Reading a minibinder interface on ClpS, side chain by side chain

The surface this binder covers on ClpS, the bacterial adapter protein of the ATP-dependent Clp protease, is mostly helical. Negatively charged glutamates lie beside a hydrophobic stretch of methionine, valine and leucine, with a histidine and a tyrosine nearby. The binder is a helical miniprotein of 63 residues.

Target sequence: MSGWYLEDVVEQKTAESQALPQLKEPRKYKVILLNDDYTPMEFVVEVLKRFFRLNEEVAVQIMLQVHYQGRGVCGVFTRDIAETKVVLVNDYARSNEHPLLCRMEPE

Starting binder: SAEEEERSLKQILAIAAKANRTKDYKKALKKLKKIQREAEISPARKQILAQLIDILERFKRKQ

A model of the two together, with the target as the first chain:
């Protein structure tokens, strides 16, 4: 009887604390690059390939989108991954002395 | 093939990147326009090539 009663209590408490988060889809964020007049085209393509695992054709297309439209979407990620991508890209750009700016926005 | 188109895109990008480093846009544009006339490439690559030519022409005018 005690094992049955204890399992019932634990199961209810665990399900209650975890069930609410399971009803939500994780919110997604676009990670974007912003155009500037100084960052070389090949650096933008390298960033897209390295940090977003894009093939060269897609990376070039996004780089051109950044140039012509002022911004381009690199990918859509969960918040933690998007935040990590933004930090890594901006740090990489600054360590290579480029003003390239990466940001994130809610999808 | 996809491999031939990948090498072709690498060639196009290398020409544009060299122009950006050396500021020799005239030479790069001559090479890219020759590729535009002569290469059998996909419609997507033709569009990329046209856009790169346009960008380099704009940079040349700003010299």
């Amino acid at each position: 009887m005690s094992g049955w009663y204890l399992e019932d209590v634990v199961e209810q408490k665990t399900a209650e604390s975890q069930a609410l988060p399971q009803l939500k889809e994780p919110r997604k964020y676009k990670v974007i690059l912003l155009n500037d007049d100084y960052t070389p085209m090949e650096f933008v393509v390298e960033v897209l390939k390295r940090f977003f695992r894009l093939n060269e054709e897609v990376a070039v297309q996004i780089m051109l989108q950044v140039h012509y439209q002022g911004r381009g979407v690199c990918g859509v990620f969960t918040r933690d991954i998007a935040e990590t991508k933004v930090v890594l890209v901006n740090d990489y750009a600054r360590s290579n002395e480029h003003p390239l700016l990466c940001r994130m926005e809610p999808e | 093939s996809a491999e031939e188109e990948e090498r072709s895109l690498k060639q196009i990008l290398a020409i544009a990147a060299k122009a950006n480093r050396t500021k020799d846009y005239k030479k790069a544009l001559k090479k890219l326009k020759k590729i535009q006339r002569e290469a059998e490439i996909s419609p997507a690559r033709k569009q990329i090539l046209a856009q790169l030519i346009d960008i380099l022409e704009r940079f040349k005018r700003k010299q």

At the start, the binder's first helix lays L9, K10 and L13 against target E56, with A17 against target E42. On its third helix, R45 forms a salt bridge with target E57, while I48, Q51, L52, D54 and I55 cover the target from V60 to Y68.

Nothing here is measured in a laboratory: both the structures and the binding effects are computed. Each design is made from, and compared with, the best one so far, called the template.

The first design combines L9F, A16F and F59W, for a large predicted gain. Binder F9 keeps the leucine's contacts with target E56 and E57. F16 rests against target M41, which the alanine only grazed, and W59 reaches the same methionine, where F59 merely brushed target H67. Binder I55 also meets M41, and binder N20 gains a hydrogen bond to target E42. Enclosing the flexible, nonpolar methionine with aromatic rings is a plausible source of the gain, though no single change can take the credit. This design becomes the template.

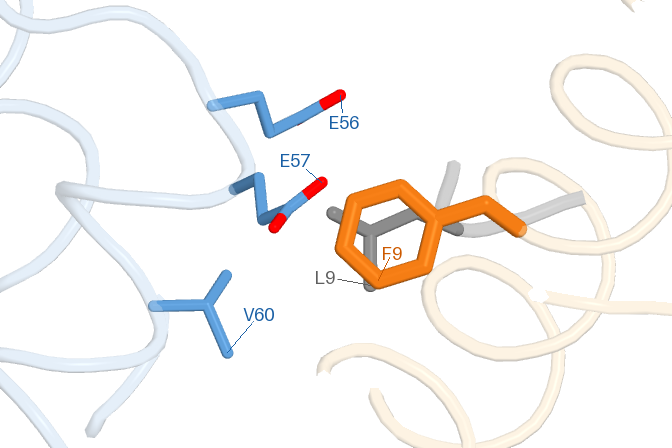
L9F beside target E56, E57 and V60, with the old side chain gray, the new one orange and target residues blue. Here and below, any dashes link polar atoms that lie close in one sampled model; the text follows the consensus of the predictions, so the two can differ.

I41L scores about level with the template. This binder position lies in a loop, and neither isoleucine nor leucine keeps in contact with ClpS, so there is little for the swap to alter. The template keeps I41.

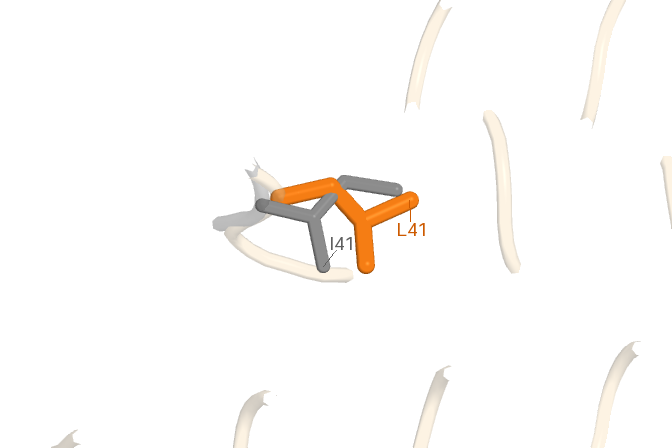
I41L, with no target residue near enough to draw.

Together, F9K, L13G and A17E are predicted to bind far worse. In the template's first helix, F9 lies against target E56 and E57, L13 against E56 and V60, and A17 just reaches E42. The new design cannot be placed on ClpS with confidence, so any explanation rests on those old contacts. Glycine would remove a hydrophobic side chain and loosen the helix, while glutamate would bring like charge toward target E42.

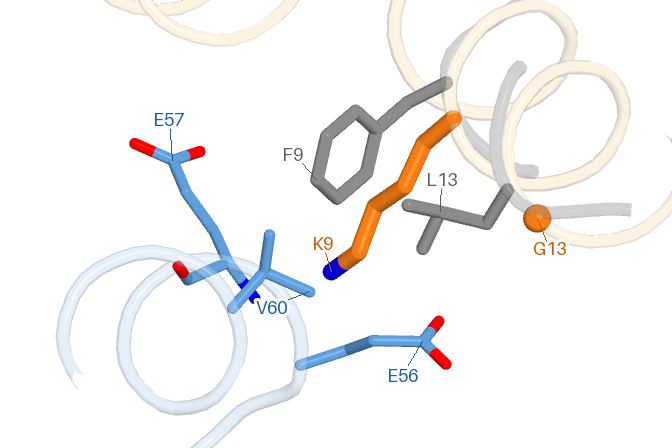
F9K and L13G laid onto the template's pose, with target E56, E57 and V60.

A17N, I48E and Q51F, made as a set, are strongly disfavored by the calculation. Binder I48 had been seated on target V60, Q61 and L64, and Q51 on target L64 and Y68, whereas A17 had only a glancing contact. No reliable binding arrangement emerges. Burying a charged glutamate against valine and leucine is a likely cost, although the other changes may contribute.

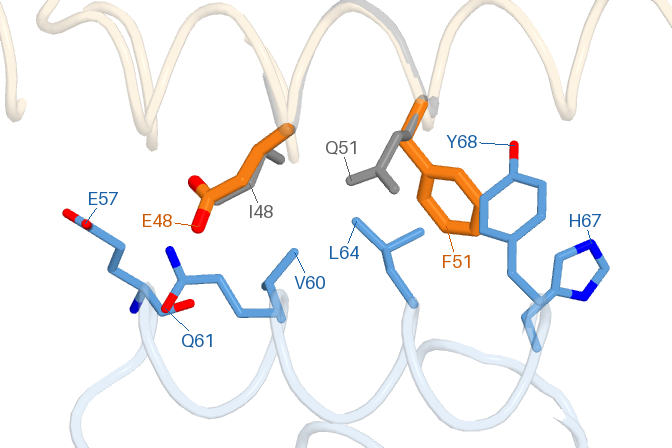
I48E and Q51F overlaid on the template's pose, with target E57, V60, Q61, L64, H67 and Y68.

With A44K, predicted binding is essentially unchanged. The lysine, on the binder's third helix, stretches along target E57 and Q61, which alanine scarcely reaches. Added contact need not bring a benefit, perhaps because restraining a long, flexible side chain has its own price. The change is not carried forward.

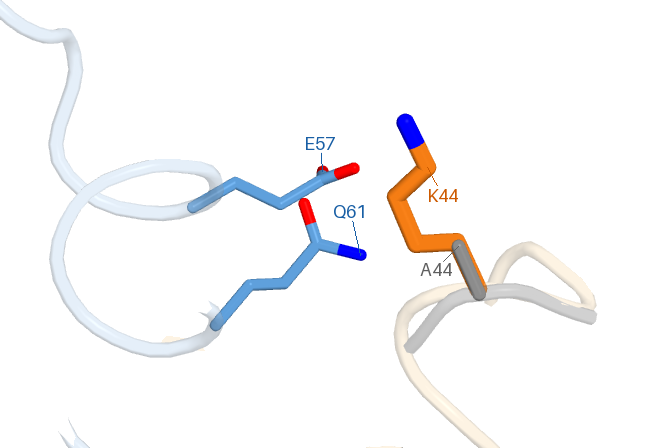
A44K next to target E57 and Q61.

The combination of K10V, Q51N and R58L brings a large predicted loss. In the template, K10 forms a salt bridge with target E56, Q51 lies against target L64 and Y68, and R58 skims Y68. Valine cannot keep the charge pair, and the shorter asparagine may cover less of the target. These remain inferences, since the position of the altered binder is uncertain.

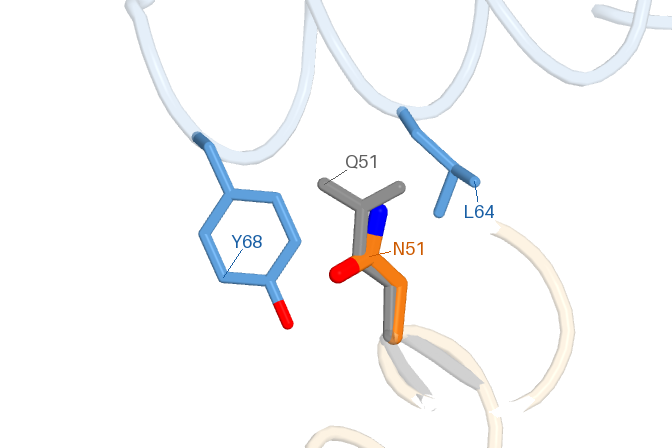
Q51N superimposed on the template's pose, with target L64 and Y68.

W59I, on its own, scores far below the template. The tryptophan near the end of the third helix leans on target M41, whereas isoleucine makes no lasting contact with ClpS. Both are hydrophobic, so size and shape seem to be what matter: the broad indole ring spans a gap that a short, branched side chain cannot. W59 stays.

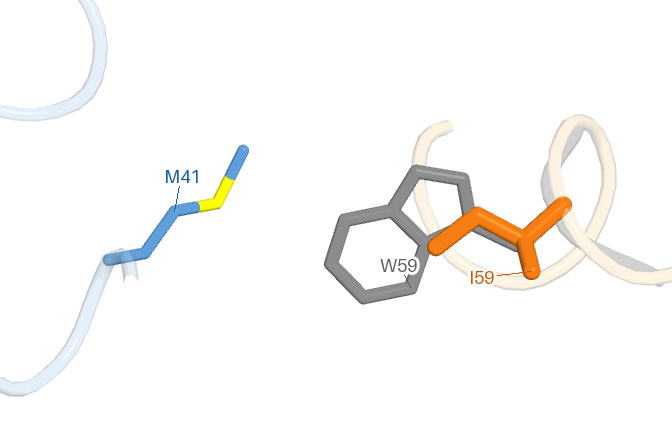
W59I and target M41.

Q51Y is predicted to diminish binding. The binder's glutamine sits against target L64 and Y68, with its backbone hydrogen-bonded to Y68. With tyrosine, the binder adopts a different pose, and the ring meets target M41, E42, V45 and M63 instead. A bulky, rigid side chain may fit poorly at the original site, and the template is left as it is.

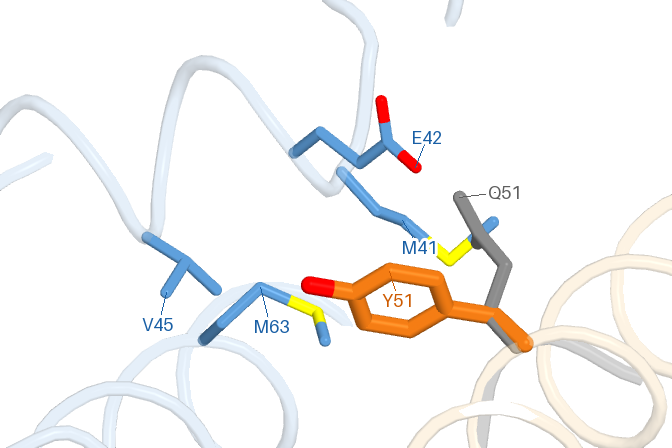
Q51Y with target M41, E42, V45 and M63, the old binder laid onto the new pose.

A design carrying L13Q, A17P and R45K is predicted to bind much worse. It has no dependable modelled placement, but the template suggests reasons. Glutamine puts a polar group where binder L13 covers target V60 and E56, and proline is likely to disrupt the first helix near target E42. Lysine retains the charge of binder R45, though it may not reproduce the salt bridge to target E57.

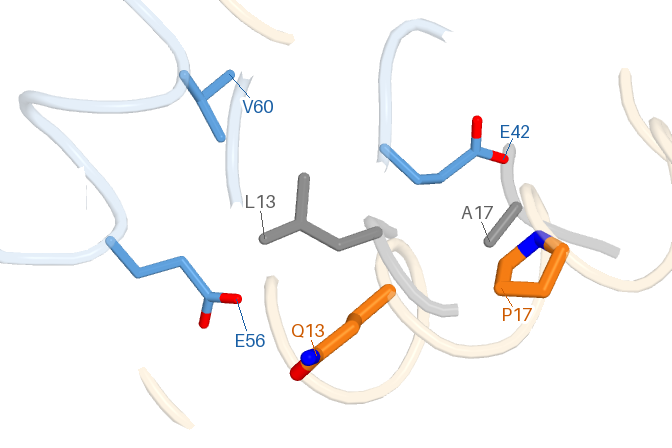
L13Q and A17P set onto the template's pose, with target E42, E56 and V60.

For A17K, N20R and R45K, the result is a large predicted loss. Binder A17 and N20 both face target E42 in the template, N20 through a hydrogen bond, and R45 pairs with target E57. Extra positive charge might seem to suit these glutamates, yet the calculation finds no convincing complex. The long side chains at 17 and 20 may crowd the interface, but the contacts do not settle the cause.

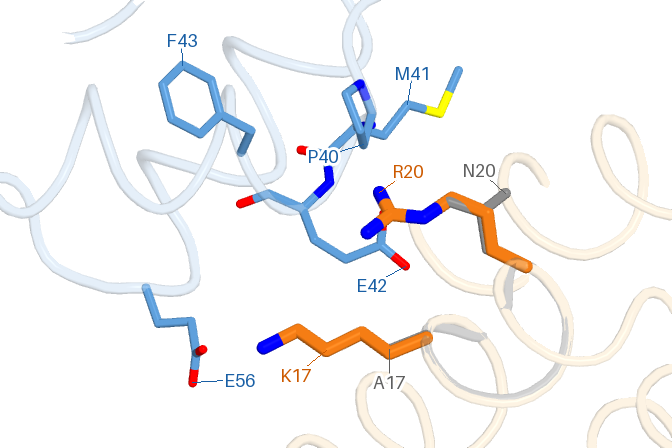
N20R and A17K laid onto the template's pose, with target P40, M41, E42, F43 and E56.

The calculation disfavors R58P. The arginine only brushes target Y68, and proline has no stable contact, but the whole binder shifts. Its N20 loses the hydrogen bond to target E42, R45 stops lying against target E57, and I48 leaves target V60. Binder L13 and F16 pick up target E57 and V60 respectively, while binder E6 approaches the like charge of E57. Proline probably distorts the third helix, which would explain such distant effects.

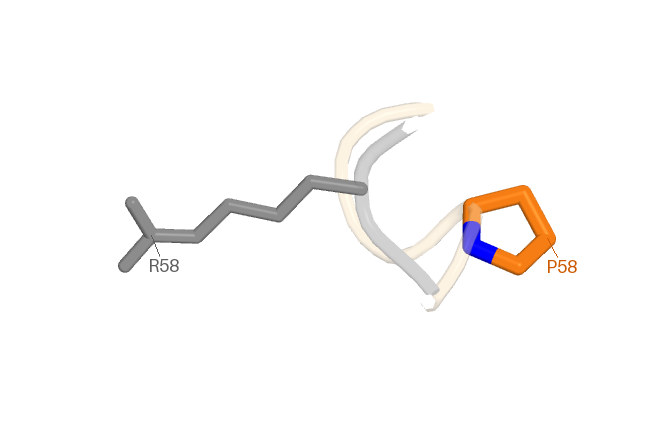
R58P with the old binder laid onto the new pose and no target residue close enough to show.

F9Y, F16Y and D54R together score far below the template. Before the changes, binder F9 contacts target E56 and E57, F16 covers target M41, and D54 hydrogen-bonds to target Y68. The new hydroxyls could be costly to bury, and arginine cannot accept a hydrogen bond as aspartate does. With all three changed and no trustworthy pose, these possibilities cannot be separated.

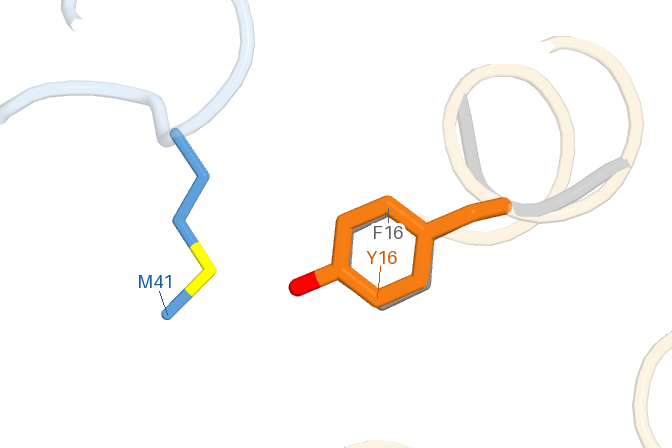
F16Y overlaid on the template's pose, beside target M41.

N20E is predicted to boost binding. The asparagine on the first helix touched and hydrogen-bonded to target E42. Glutamate instead nestles against target P40 and M41 and hydrogen-bonds to the backbone of M41 and E42. Binder R21 also gains a salt bridge with E42, while binder R45 loses its close packing against target E57 but keeps their salt bridge.

An acid beside target E42 looks unpromising, but M41 and E42 begin a helix, where backbone NH groups lack their usual partners. A carboxylate is well suited to capping them, which probably explains the result. This design becomes the template.

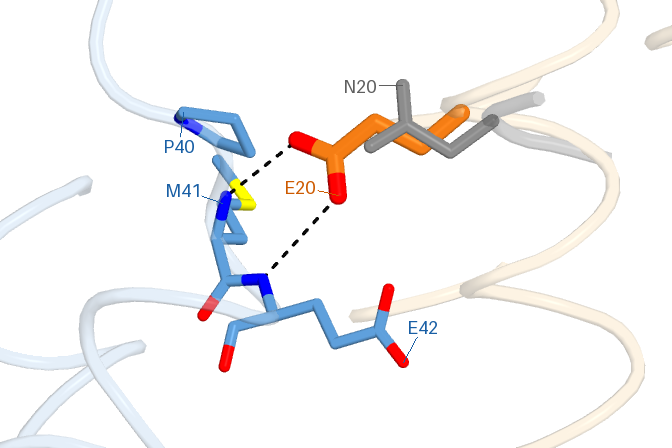
N20E with target P40, M41 and E42.

Q47E makes no appreciable difference to predicted binding. Although it neighbors I48 on the binder's third helix, position 47 has no persistent contact with ClpS as either glutamine or glutamate, so the added charge probably matters little. The template retains Q47.

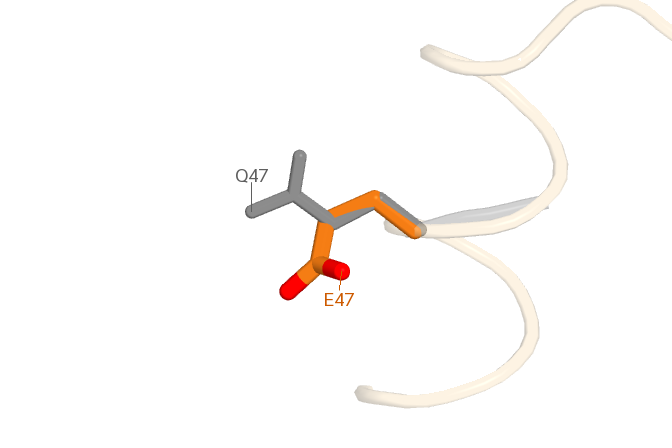
Q47E, with no target residue within drawing range.

Combining R21T, I48R and I55R is predicted to diminish binding sharply. Threonine removes the binder's salt bridge to target E42. The arginines replace I48, which covers target V60, Q61 and L64, and I55, which fits against target M41, H67 and Y68. The binder's placement becomes unreliable, plausibly because long, charged side chains now face the most hydrophobic part of the site.

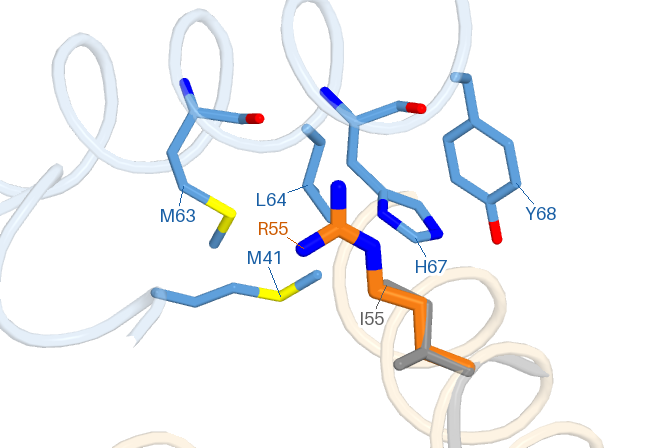
I55R superimposed on the template's pose, with target M41, M63, L64, H67 and Y68.

F16S, R21K and Q51M jointly score about the same as the template. Serine gives up the contact with target M41, but binder L52 now reaches that methionine and may compensate. K21 preserves the salt bridge to target E42. M51, unbranched and flexible like glutamine, keeps the contacts with target L64 and Y68, including the hydrogen bond from its own backbone. These changes are not adopted.

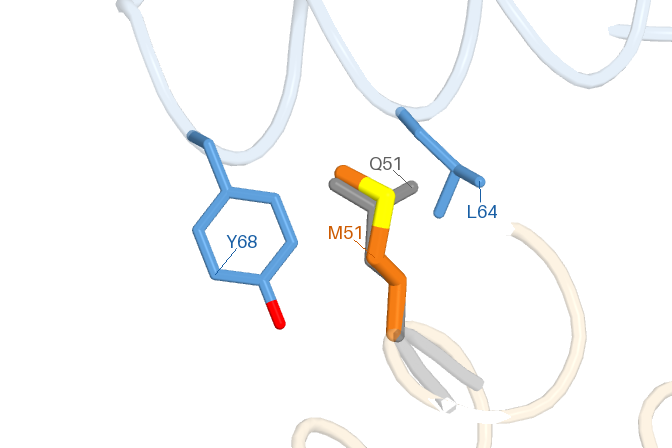
Q51M against target L64 and Y68.

The best design overall carries L9F, A16F, N20E and F59W. It is predicted to bind far better than the starting binder, and its interface is modelled with confidence.

Final binder: SAEEEERSFKQILAIFAKAERTKDYKKALKKLKKIQREAEISPARKQILAQLIDILERWKRKQ

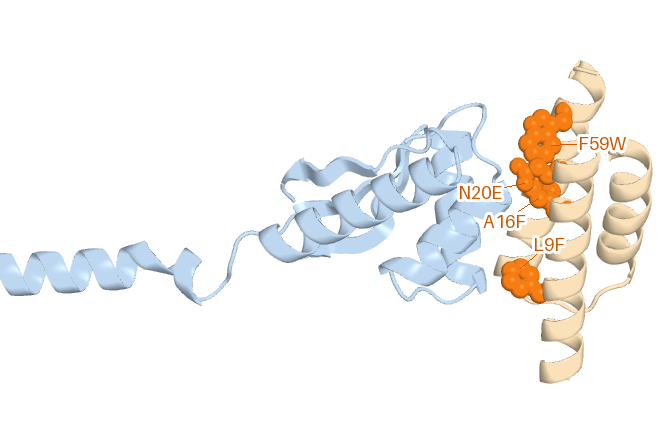
The whole final complex, with ClpS pale blue, the binder pale orange and side chains that differ from the start as orange spheres.

On this face of ClpS, the predictions favor hydrophobic cover for target M41, V60 and L64. The clearest case is binder position 59, where tryptophan scores far above isoleucine. L13, I48 and I55 supply further nonpolar contact, and F9 lies along target E56 and E57, although these positions are only ever changed in combination. F16 also covers M41, but appears replaceable in at least one setting. At binder position 51, a flexible glutamine or methionine suits target L64 and Y68.

Around that core, the predictions favor well-placed polar groups, above all a glutamate at binder position 20 to meet the backbone of target M41 and E42. The best design also has a positive side chain at 21 for target E42, R45 for target E57 and D54 for target Y68. The calculations argue against tyrosine at 51, proline in the contacting helices, and combinations that put charge at 48 or 55, take the leucine from 13 or replace the small alanine at 17. The changes tried at binder positions 41, 44 and 47 offer no predicted advantage.